Changing a nanobody against a ribonuclease P protein

The starting design was a nanobody of 116 residues, modelled against the ribonuclease P protein component from Candidatus Saccharibacteria. All structures here were computed, and every effect on binding is a prediction drawn from them, not a measurement.

Target sequence: MLERRFRFHGQGGLRWLYRKGRSVSNQHMSLKYSRNASRVHSRFTVVVTKKVYKAAAKRNRIRRRVYEIVRRHWQQIEAPYDIALTVRDPLALVMPPEELSQAVLGLLASARLLKNQQVEGGLK

Starting nanobody: QVQLQESGGGLVQAGGSLRLSCVASGRTSSDDVRVWFRQAPGKERKFVAAIQLTITHVAESVKGRFTISRDNAKNTVHLQMNSLKPEDTAVYYCHSLEYEGDDDYWGKGTQVTVSS

Computed backbone of the complex, before any changes:
């Protein structure tokens, strides 16, 4: 699980991010991000609404799956950014871990938020 | 409570096709996520395909060969398996994730055997 100091859930911060932040999306999720020069570390939040599942346990399982991906790659994520990842796809609960990871990391790469974007063998 | 019944498994030669069905009965909803998993002998259970309403996801290892679909009138999900290979040999399980409630449901599985 990503450390609490790198997560955020501030009403003002999220509202500002959704209004001002830049966005990238794929078929499963969207990413909002904005540089926050007043901070040293990036902050990350995973949003799963009741539109995806009414059951909170299922929404929390999706959050945990995504936060674990973010935790494992935290040192590769650019700083200082405020980042919100919204999962829209109920299939995120069960999709293979490698494919979920590619979906998350692909968005981060598209936003140019990965320090080492040549992890996939694109320069073979 | 929901009960899932798989059918359509069997023995087929490589290159052949099978169509699996998963019928849900009991308390049912048309918007559950219905999932096919498979388990080969001595291996972990692995995701194959999932559908909710019309939105589908198929594992990369079977993409282009397997198609998942749903018949809401019969509360049945189908897995069309084409160009079968010996490595597709497994017990195929149906699984249901409801929008409401915390319960997850599993079928008993159907055997698929692909001979070379």
């Amino acid at each position: 699980m990503l450390e609490r100091r790198f997560r955020f859930h501030g009403q003002g911060g999220l509202r500002w991010l959704y209004r001002k932040g830049r966005s990238v999306s794929n078929q499963h999720m969207s990413l909002k991000y904005s540089r926050n020069a007043s901070r040293v570390h990036s902050r990350f939040t995973v949003v799963v609404t009741k539109k995806v599942y009414k059951a909170a346990a299922k929404r929390n399982r999706i959050r945990r799956r995504v936060y674990e991906i973010v935790r494992r790659h935290w040192q590769q994520i650019e700083a200082p950014y405020d980042i919100a990842l919204t999962v829209r796809d109920p299939l995120a609960l069960v999709m293979p871990p490698e494919e979920l990871s590619q979906a998350v990391l692909g968005l981060l790469a598209s936003a140019r938020l990965l320090k080492n974007q040549q992890v996939e063998g694109g320069l073979k | 409570q929901v009960q899932l019944q798989e059918s359509g498994g069997g023995l087929v030669q490589a290159g052949g096709s099978l169509r699996l069905s998963c019928v849900a009965s009991g308390r049912t909803s048309s918007d559950d996520v219905r999932v096919w998993f498979r388990q080969a002998p001595g291996k972990e259970r692995k995701f194959v395909a999932a559908i909710q309403l019309t939105i589908t996801h198929v594992a990369e290892s079977v993409k282009g060969r397997f198609t998942i679909s749903r018949d809401n009138a019969k509360n049945t999900v189908h897995l069309q398996m084409n160009s079968l290979k010996p490595e597709d040999t497994a017990v195929y399980y149906c699984h249901s994730l409801e929008y409401e409630g915390d319960d997850d449901y599993w079928g008993k599985g159907t055997q698929v055997t692909v001979s070379s």

Residues are numbered sequentially along each chain, not by an antibody scheme. The nanobody's V33 and V35 in CDR1, F47 in the framework, Q52 and H57 in CDR2, and L97 in CDR3 covered a hydrophobic target patch running from P90 to P96. Its H57 and E60 hydrogen-bonded to target E99. CDR3 also followed a lysine-rich stretch of the target, from K50 to K58. Each candidate below carried changes to the parent sequence, meaning the best nanobody up to that point.

The first candidate, V35R, replaced a valine that rested against target V94. The result was a large predicted loss, and the nanobody could not be placed reliably. A long, charged side chain probably suited this hydrophobic spot poorly.

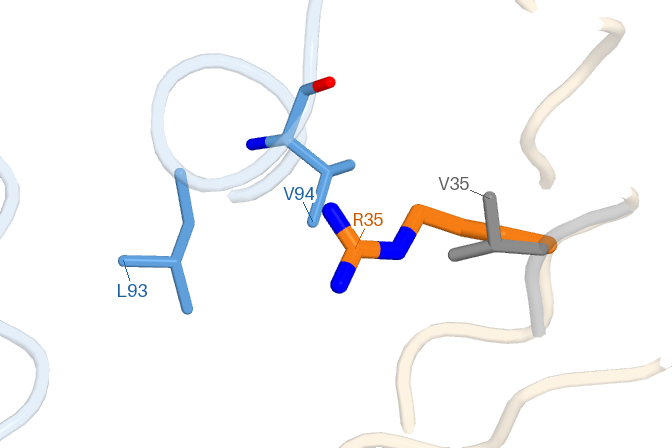
V35R is overlaid on the parent's pose near target L93 and V94, with the old side chain gray, the new one orange and target residues blue. Here and below, any dashes link polar atoms that lie close in one sampled model; the text counts only contacts that most of the models share.

In Y99F+E100R, the original tyrosine lay along target V52, Y53 and K54 and hydrogen-bonded to the K50 backbone, while the glutamate formed a salt bridge with target K54. A predicted loss followed. F99 kept the packing and a backbone bond to K54 but lost the bond to K50, and R100 put a positive charge beside K54. Repulsion was a plausible cause, though the pair did not isolate it.

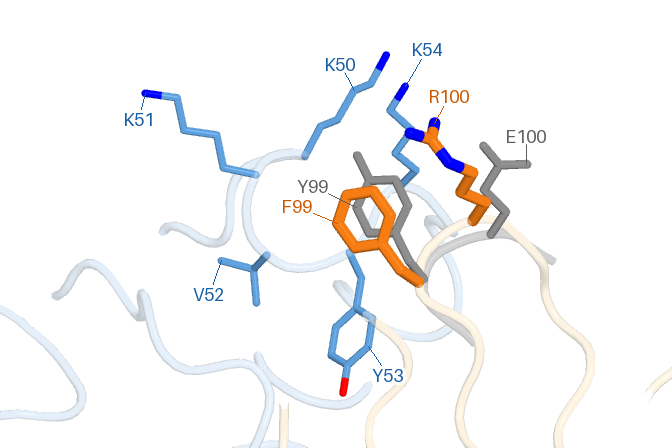
Y99F+E100R is shown beside target K50 through K54.

T54S+E98G changed a threonine with no lasting target contact and a glutamate whose backbone bonded to target K58. This gave a predicted loss. G98 kept that bond, while nanobody A50 met target L91 and L97 left target V94. These contacts did not clearly explain the result.

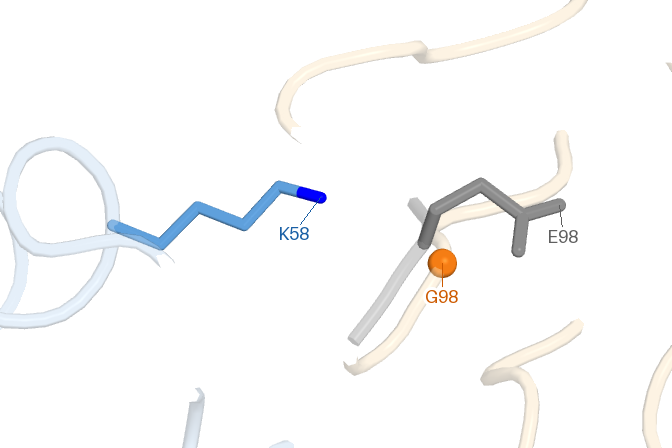
E98G is shown with target K58.

Next came I55S+G101T, at an isoleucine without a steady partner and a glycine whose backbone bonded to target K58. The pair brought a predicted gain and became the parent sequence. T101 kept the bond, and S55 grazed target D89 and L91. Nanobody A50 settled against target L91 and the D103 backbone bonded to target K58, although L97 lost target V94. Small adjustments of the loops may have helped, but neither change could be credited alone.

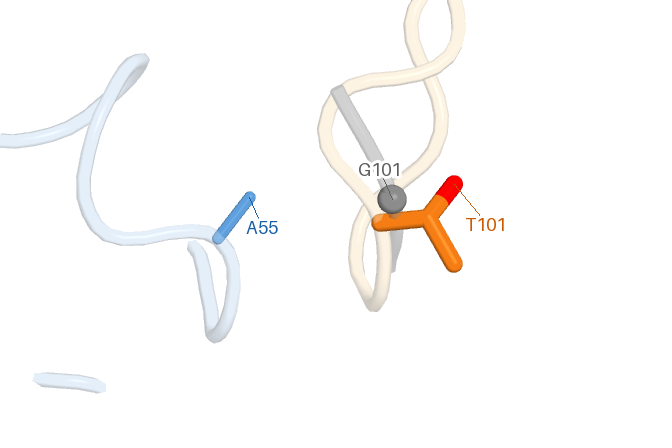
G101T is shown with target A55.

V35W put tryptophan in place of the valine touching target V94. The predicted loss was large, and no dependable binding pose emerged. Since tryptophan is hydrophobic, the likely problem was its bulk.

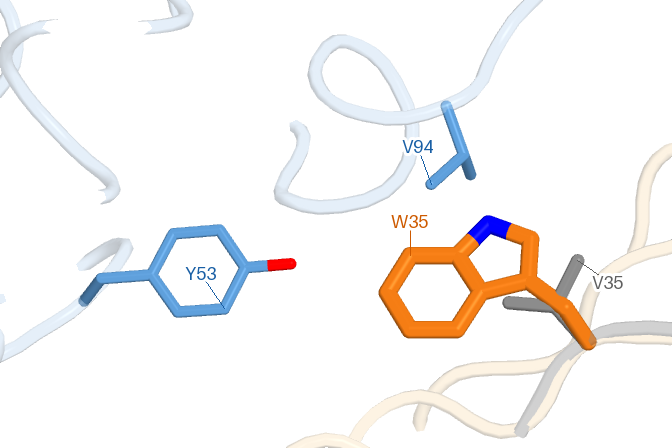
V35W is overlaid on the parent's pose near target Y53 and V94.

V58Y+E98P altered a valine that brushed target E99 and the glutamate bonded through its backbone to target K58. Predicted binding was about the same, so the parent sequence stayed. Both contacts persisted, nanobody D102 gained contact with target A57, and E60 stopped packing against target E99. A contact made through the backbone may have left position 98 some freedom in its side chain.

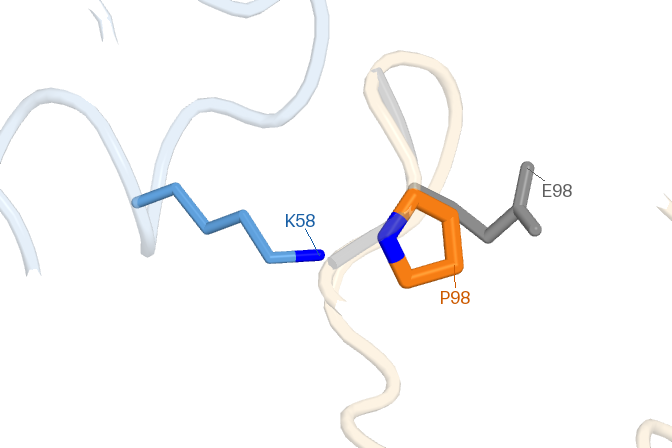
E98P is shown with target K58.

D31R replaced a CDR1 aspartate that had no consistent contact with the target. It produced a predicted gain and was carried forward. R31 hydrogen-bonded to the backbone of target K51, while nanobody L97 regained target V94 and D102 packed against target A57. Arginine's reach probably supplied the new bond, even in this positively charged region, because its partner was backbone.

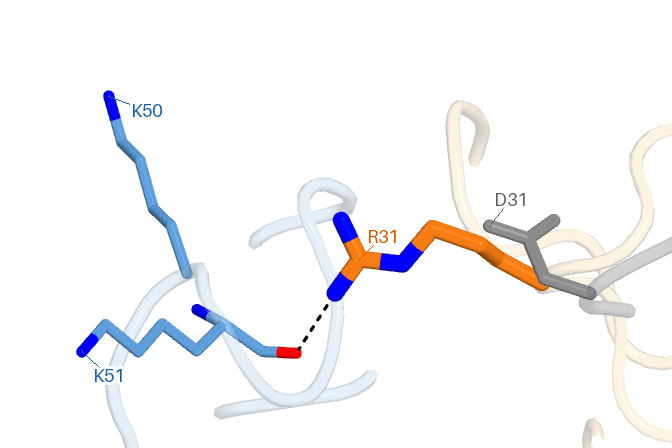
D31R is shown with target K50 and K51.

V35I+D102R changed the valine on target V94 and the aspartate that touched target A57 and bonded to its backbone. A large predicted loss resulted, with no trustworthy pose. Isoleucine may have crowded position 35, or arginine may have been repelled by the basic target stretch; the two effects could not be separated.

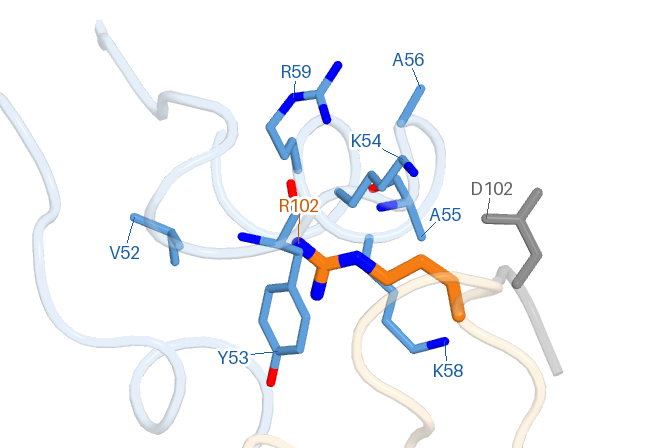
D102R is overlaid on the parent's pose near target V52 through A56, K58 and R59.

In I51D+Y99W, the isoleucine had only skimmed target L91, whereas the tyrosine lay along target V52 to K54 and bonded to the backbones of K50, K54 and A55. This candidate suffered a large predicted loss and could not be positioned with confidence. A charge at position 51 might have disturbed the nanobody's fold, or the larger ring might have fitted poorly.

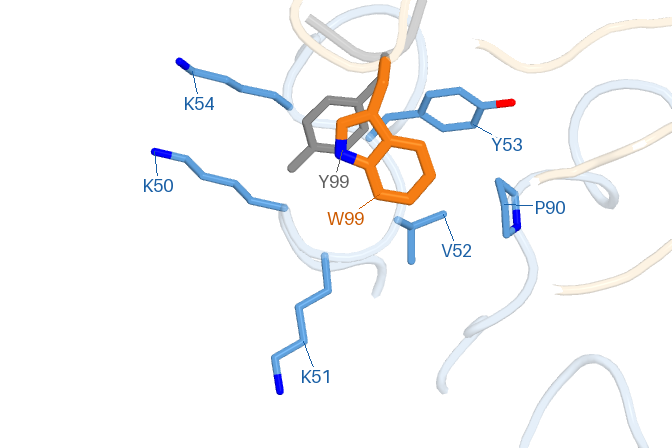
Y99W is overlaid on the parent's pose near target K50 through K54 and P90.

V35W+Y99V replaced both the valine against target V94 and the tyrosine along target K50 to A55. The predicted loss was again large. W35 touched target V94 and P96 in a shifted pose, and V99 made only glancing contacts. Despite some new contacts elsewhere, nanobody R31 lost its bond to target K51, and V33 left target Y53 and P90. Added bulk at one site and a missing ring at the other probably unseated the nanobody.

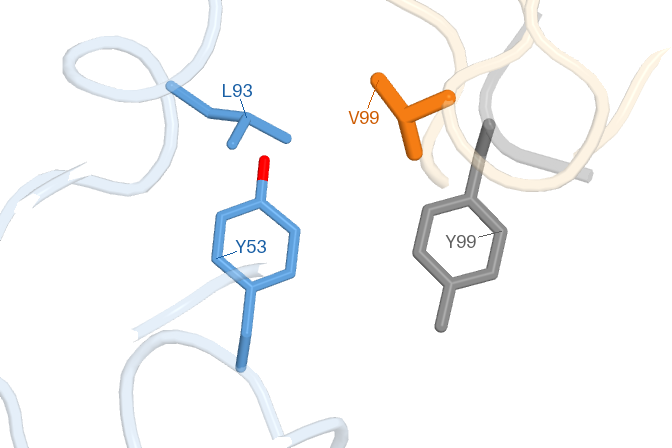
Y99V is shown near target Y53 and L93, with the parent overlaid on the new pose.

Y99F+E100Y changed the tyrosine bonded to target K50 and the glutamate paired with target K54. Predicted binding held roughly level, and the pair was not adopted. F99 kept its packing and backbone bonds without the K50 bond, and Y100 lay against K54 in place of the salt bridge. This suggested that the hydroxyl at 99 was dispensable, and that the earlier loss with Y99F+E100R owed more to arginine.

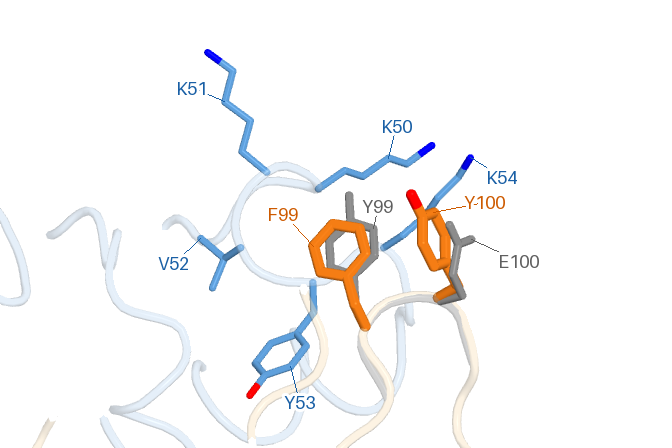
Y99F+E100Y is shown beside target K50 through K54.

L97R+Y99F combined the same tyrosine change with replacement of a leucine nestled against target K58, L93 and V94. The outcome was a predicted loss. R97 kept those neighbours but came close to target R61, F99 again lacked the K50 bond, and nanobody D102 stopped packing against target A57. Charge at the leucine's position seemed the likelier cause.

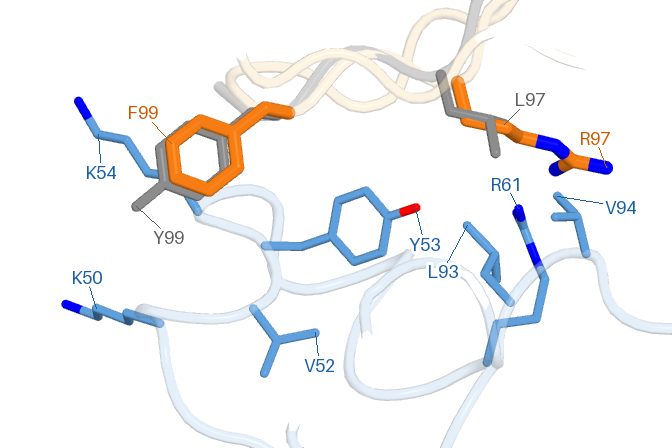
L97R+Y99F is shown with target K50, V52 through K54, R61, L93 and V94.

I51K+L97F changed the isoleucine at the edge of target L91 and the leucine against target K58, L93 and V94. It too gave a predicted loss. Both new residues kept those contacts and nanobody S55 packed against target L91, but D104 lost a salt bridge with target R61. The ring may have displaced part of CDR3, though the lysine could also have been responsible.

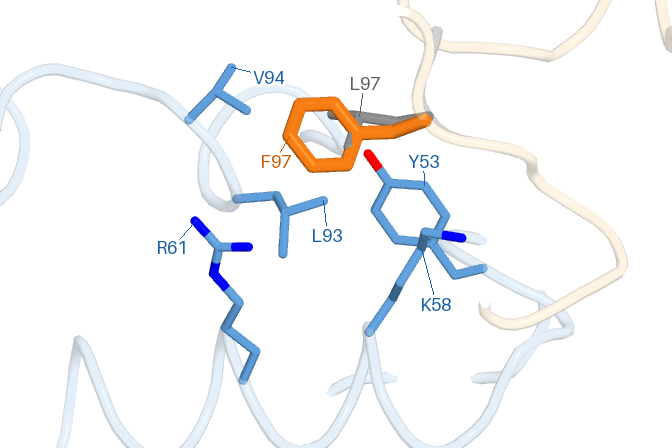
L97F is shown with target Y53, K58, R61, L93 and V94.

L97D, on its own, replaced the same leucine between target K58, L93 and V94. A loss was predicted. D97 formed a salt bridge with K58 but no longer reached V94, and nanobody D104 lost its salt bridges with target K58 and R61. The new charge pair apparently failed to repay the lost packing and existing pairs.

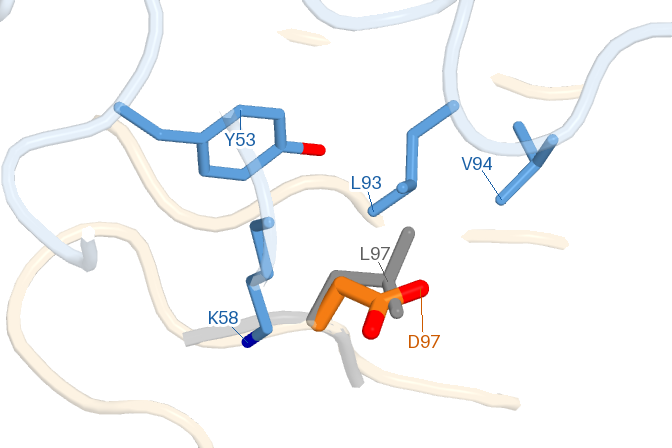
L97D is shown with target Y53, K58, L93 and V94.

H57N+Y99P replaced a histidine that touched target L91 and M95 and bonded to target E99, along with the tyrosine lining target K50 to A55. This brought a large predicted loss. N57 kept only the hydrogen bond, and P99 kept its backbone bonds but packed only against target Y53. Nanobody R31, V33 and L97 also lost contacts. Removing both aromatic rings probably stripped away too much packing.

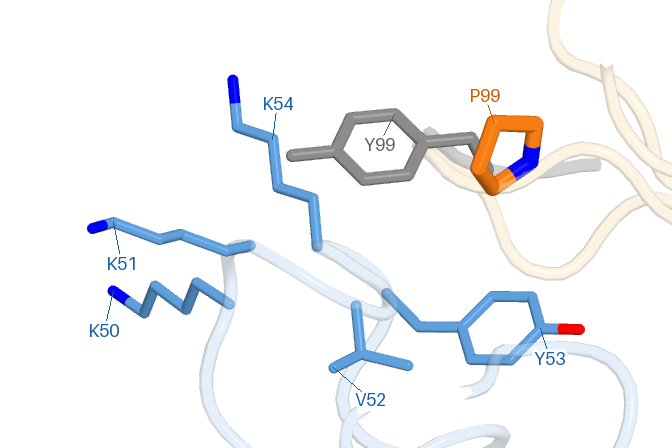
Y99P is shown beside target K50 through K54.

Q52G+E98L changed a glutamine resting on target P90 and the glutamate whose backbone bonded to target K58. A predicted gain made this the new parent sequence. G52 lightly touched target L91, L98 kept the backbone bond, and nanobody S55 gained a hydrogen bond to target D89. Glycine may have let CDR2 settle closer, but the leucine's share was unknown.

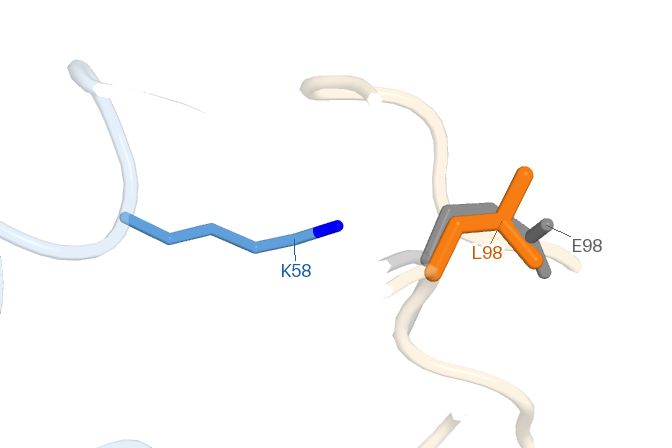
E98L is shown with target K58.

L98P+Y99F replaced that leucine, bonded through its backbone to target K58, and the tyrosine bonded to target K50. Predicted binding scarcely moved, and the parent sequence was retained. Only the K50 bond disappeared, again suggesting that the ring at 99 mattered more than its hydroxyl.

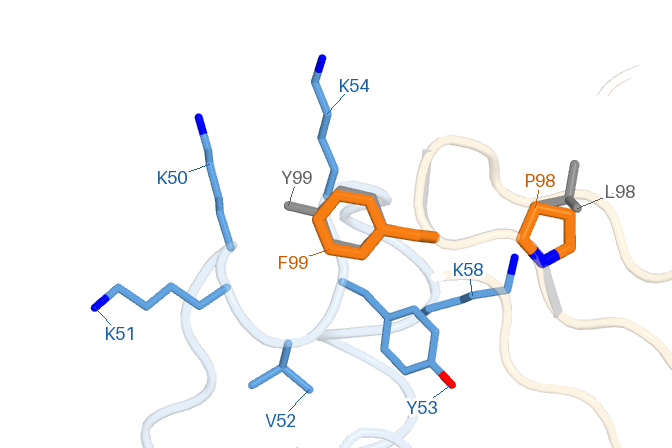
L98P+Y99F is shown with target K50 through K54 and K58.

T101S trimmed a threonine whose backbone bonded to target K58. Neither a gain nor a loss was predicted, so threonine stayed. Serine made the same bond, implying that the methyl group contributed little.

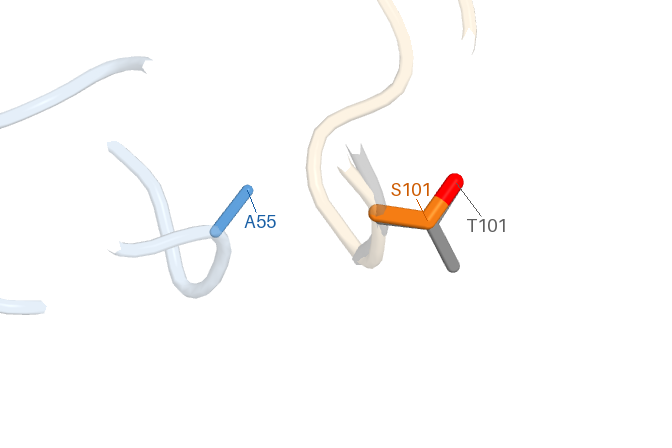
T101S is shown with target A55.

The best design overall carried D31R+Q52G+I55S+E98L+G101T. It showed a large predicted gain over the start, with a confidently modelled interface.

Final nanobody: QVQLQESGGGLVQAGGSLRLSCVASGRTSSRDVRVWFRQAPGKERKFVAAIGLTSTHVAESVKGRFTISRDNAKNTVHLQMNSLKPEDTAVYYCHSLLYETDDDYWGKGTQVTVSS

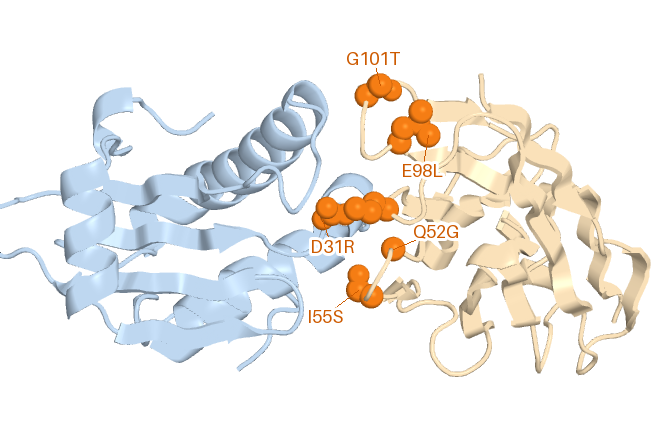
The final complex is shown with the target pale blue, the nanobody pale orange and the side chains that differ from the start as orange spheres.

Against this target, the predictions favored hydrophobic cover for the patch from P90 to P96, supplied by nanobody V33, V35, F47, A50, H57 and L97. Position 35 did best as a small valine and position 97 as leucine. Around that patch, nanobody S55 and H57 offered hydrogen bonds to target D89 and E99. Small residues at 52 and 55 accompanied predicted gains, though each arrived with another change.

Along the target's basic stretch, the predictions favored a tyrosine or phenylalanine ring at nanobody position 99 and an arginine at 31 reaching the target K51 backbone. Acidic E100 and D104 paired with target K54 and K58, although tyrosine was tolerated at 100. Nanobody positions 98 and 101 bonded through their backbones and accepted more than one side chain. The predictions argued against bulk at 35, charge at 97 and, on the evidence of paired changes only, arginine at 100 or 102, charge at 51, and tryptophan, valine or proline at 99.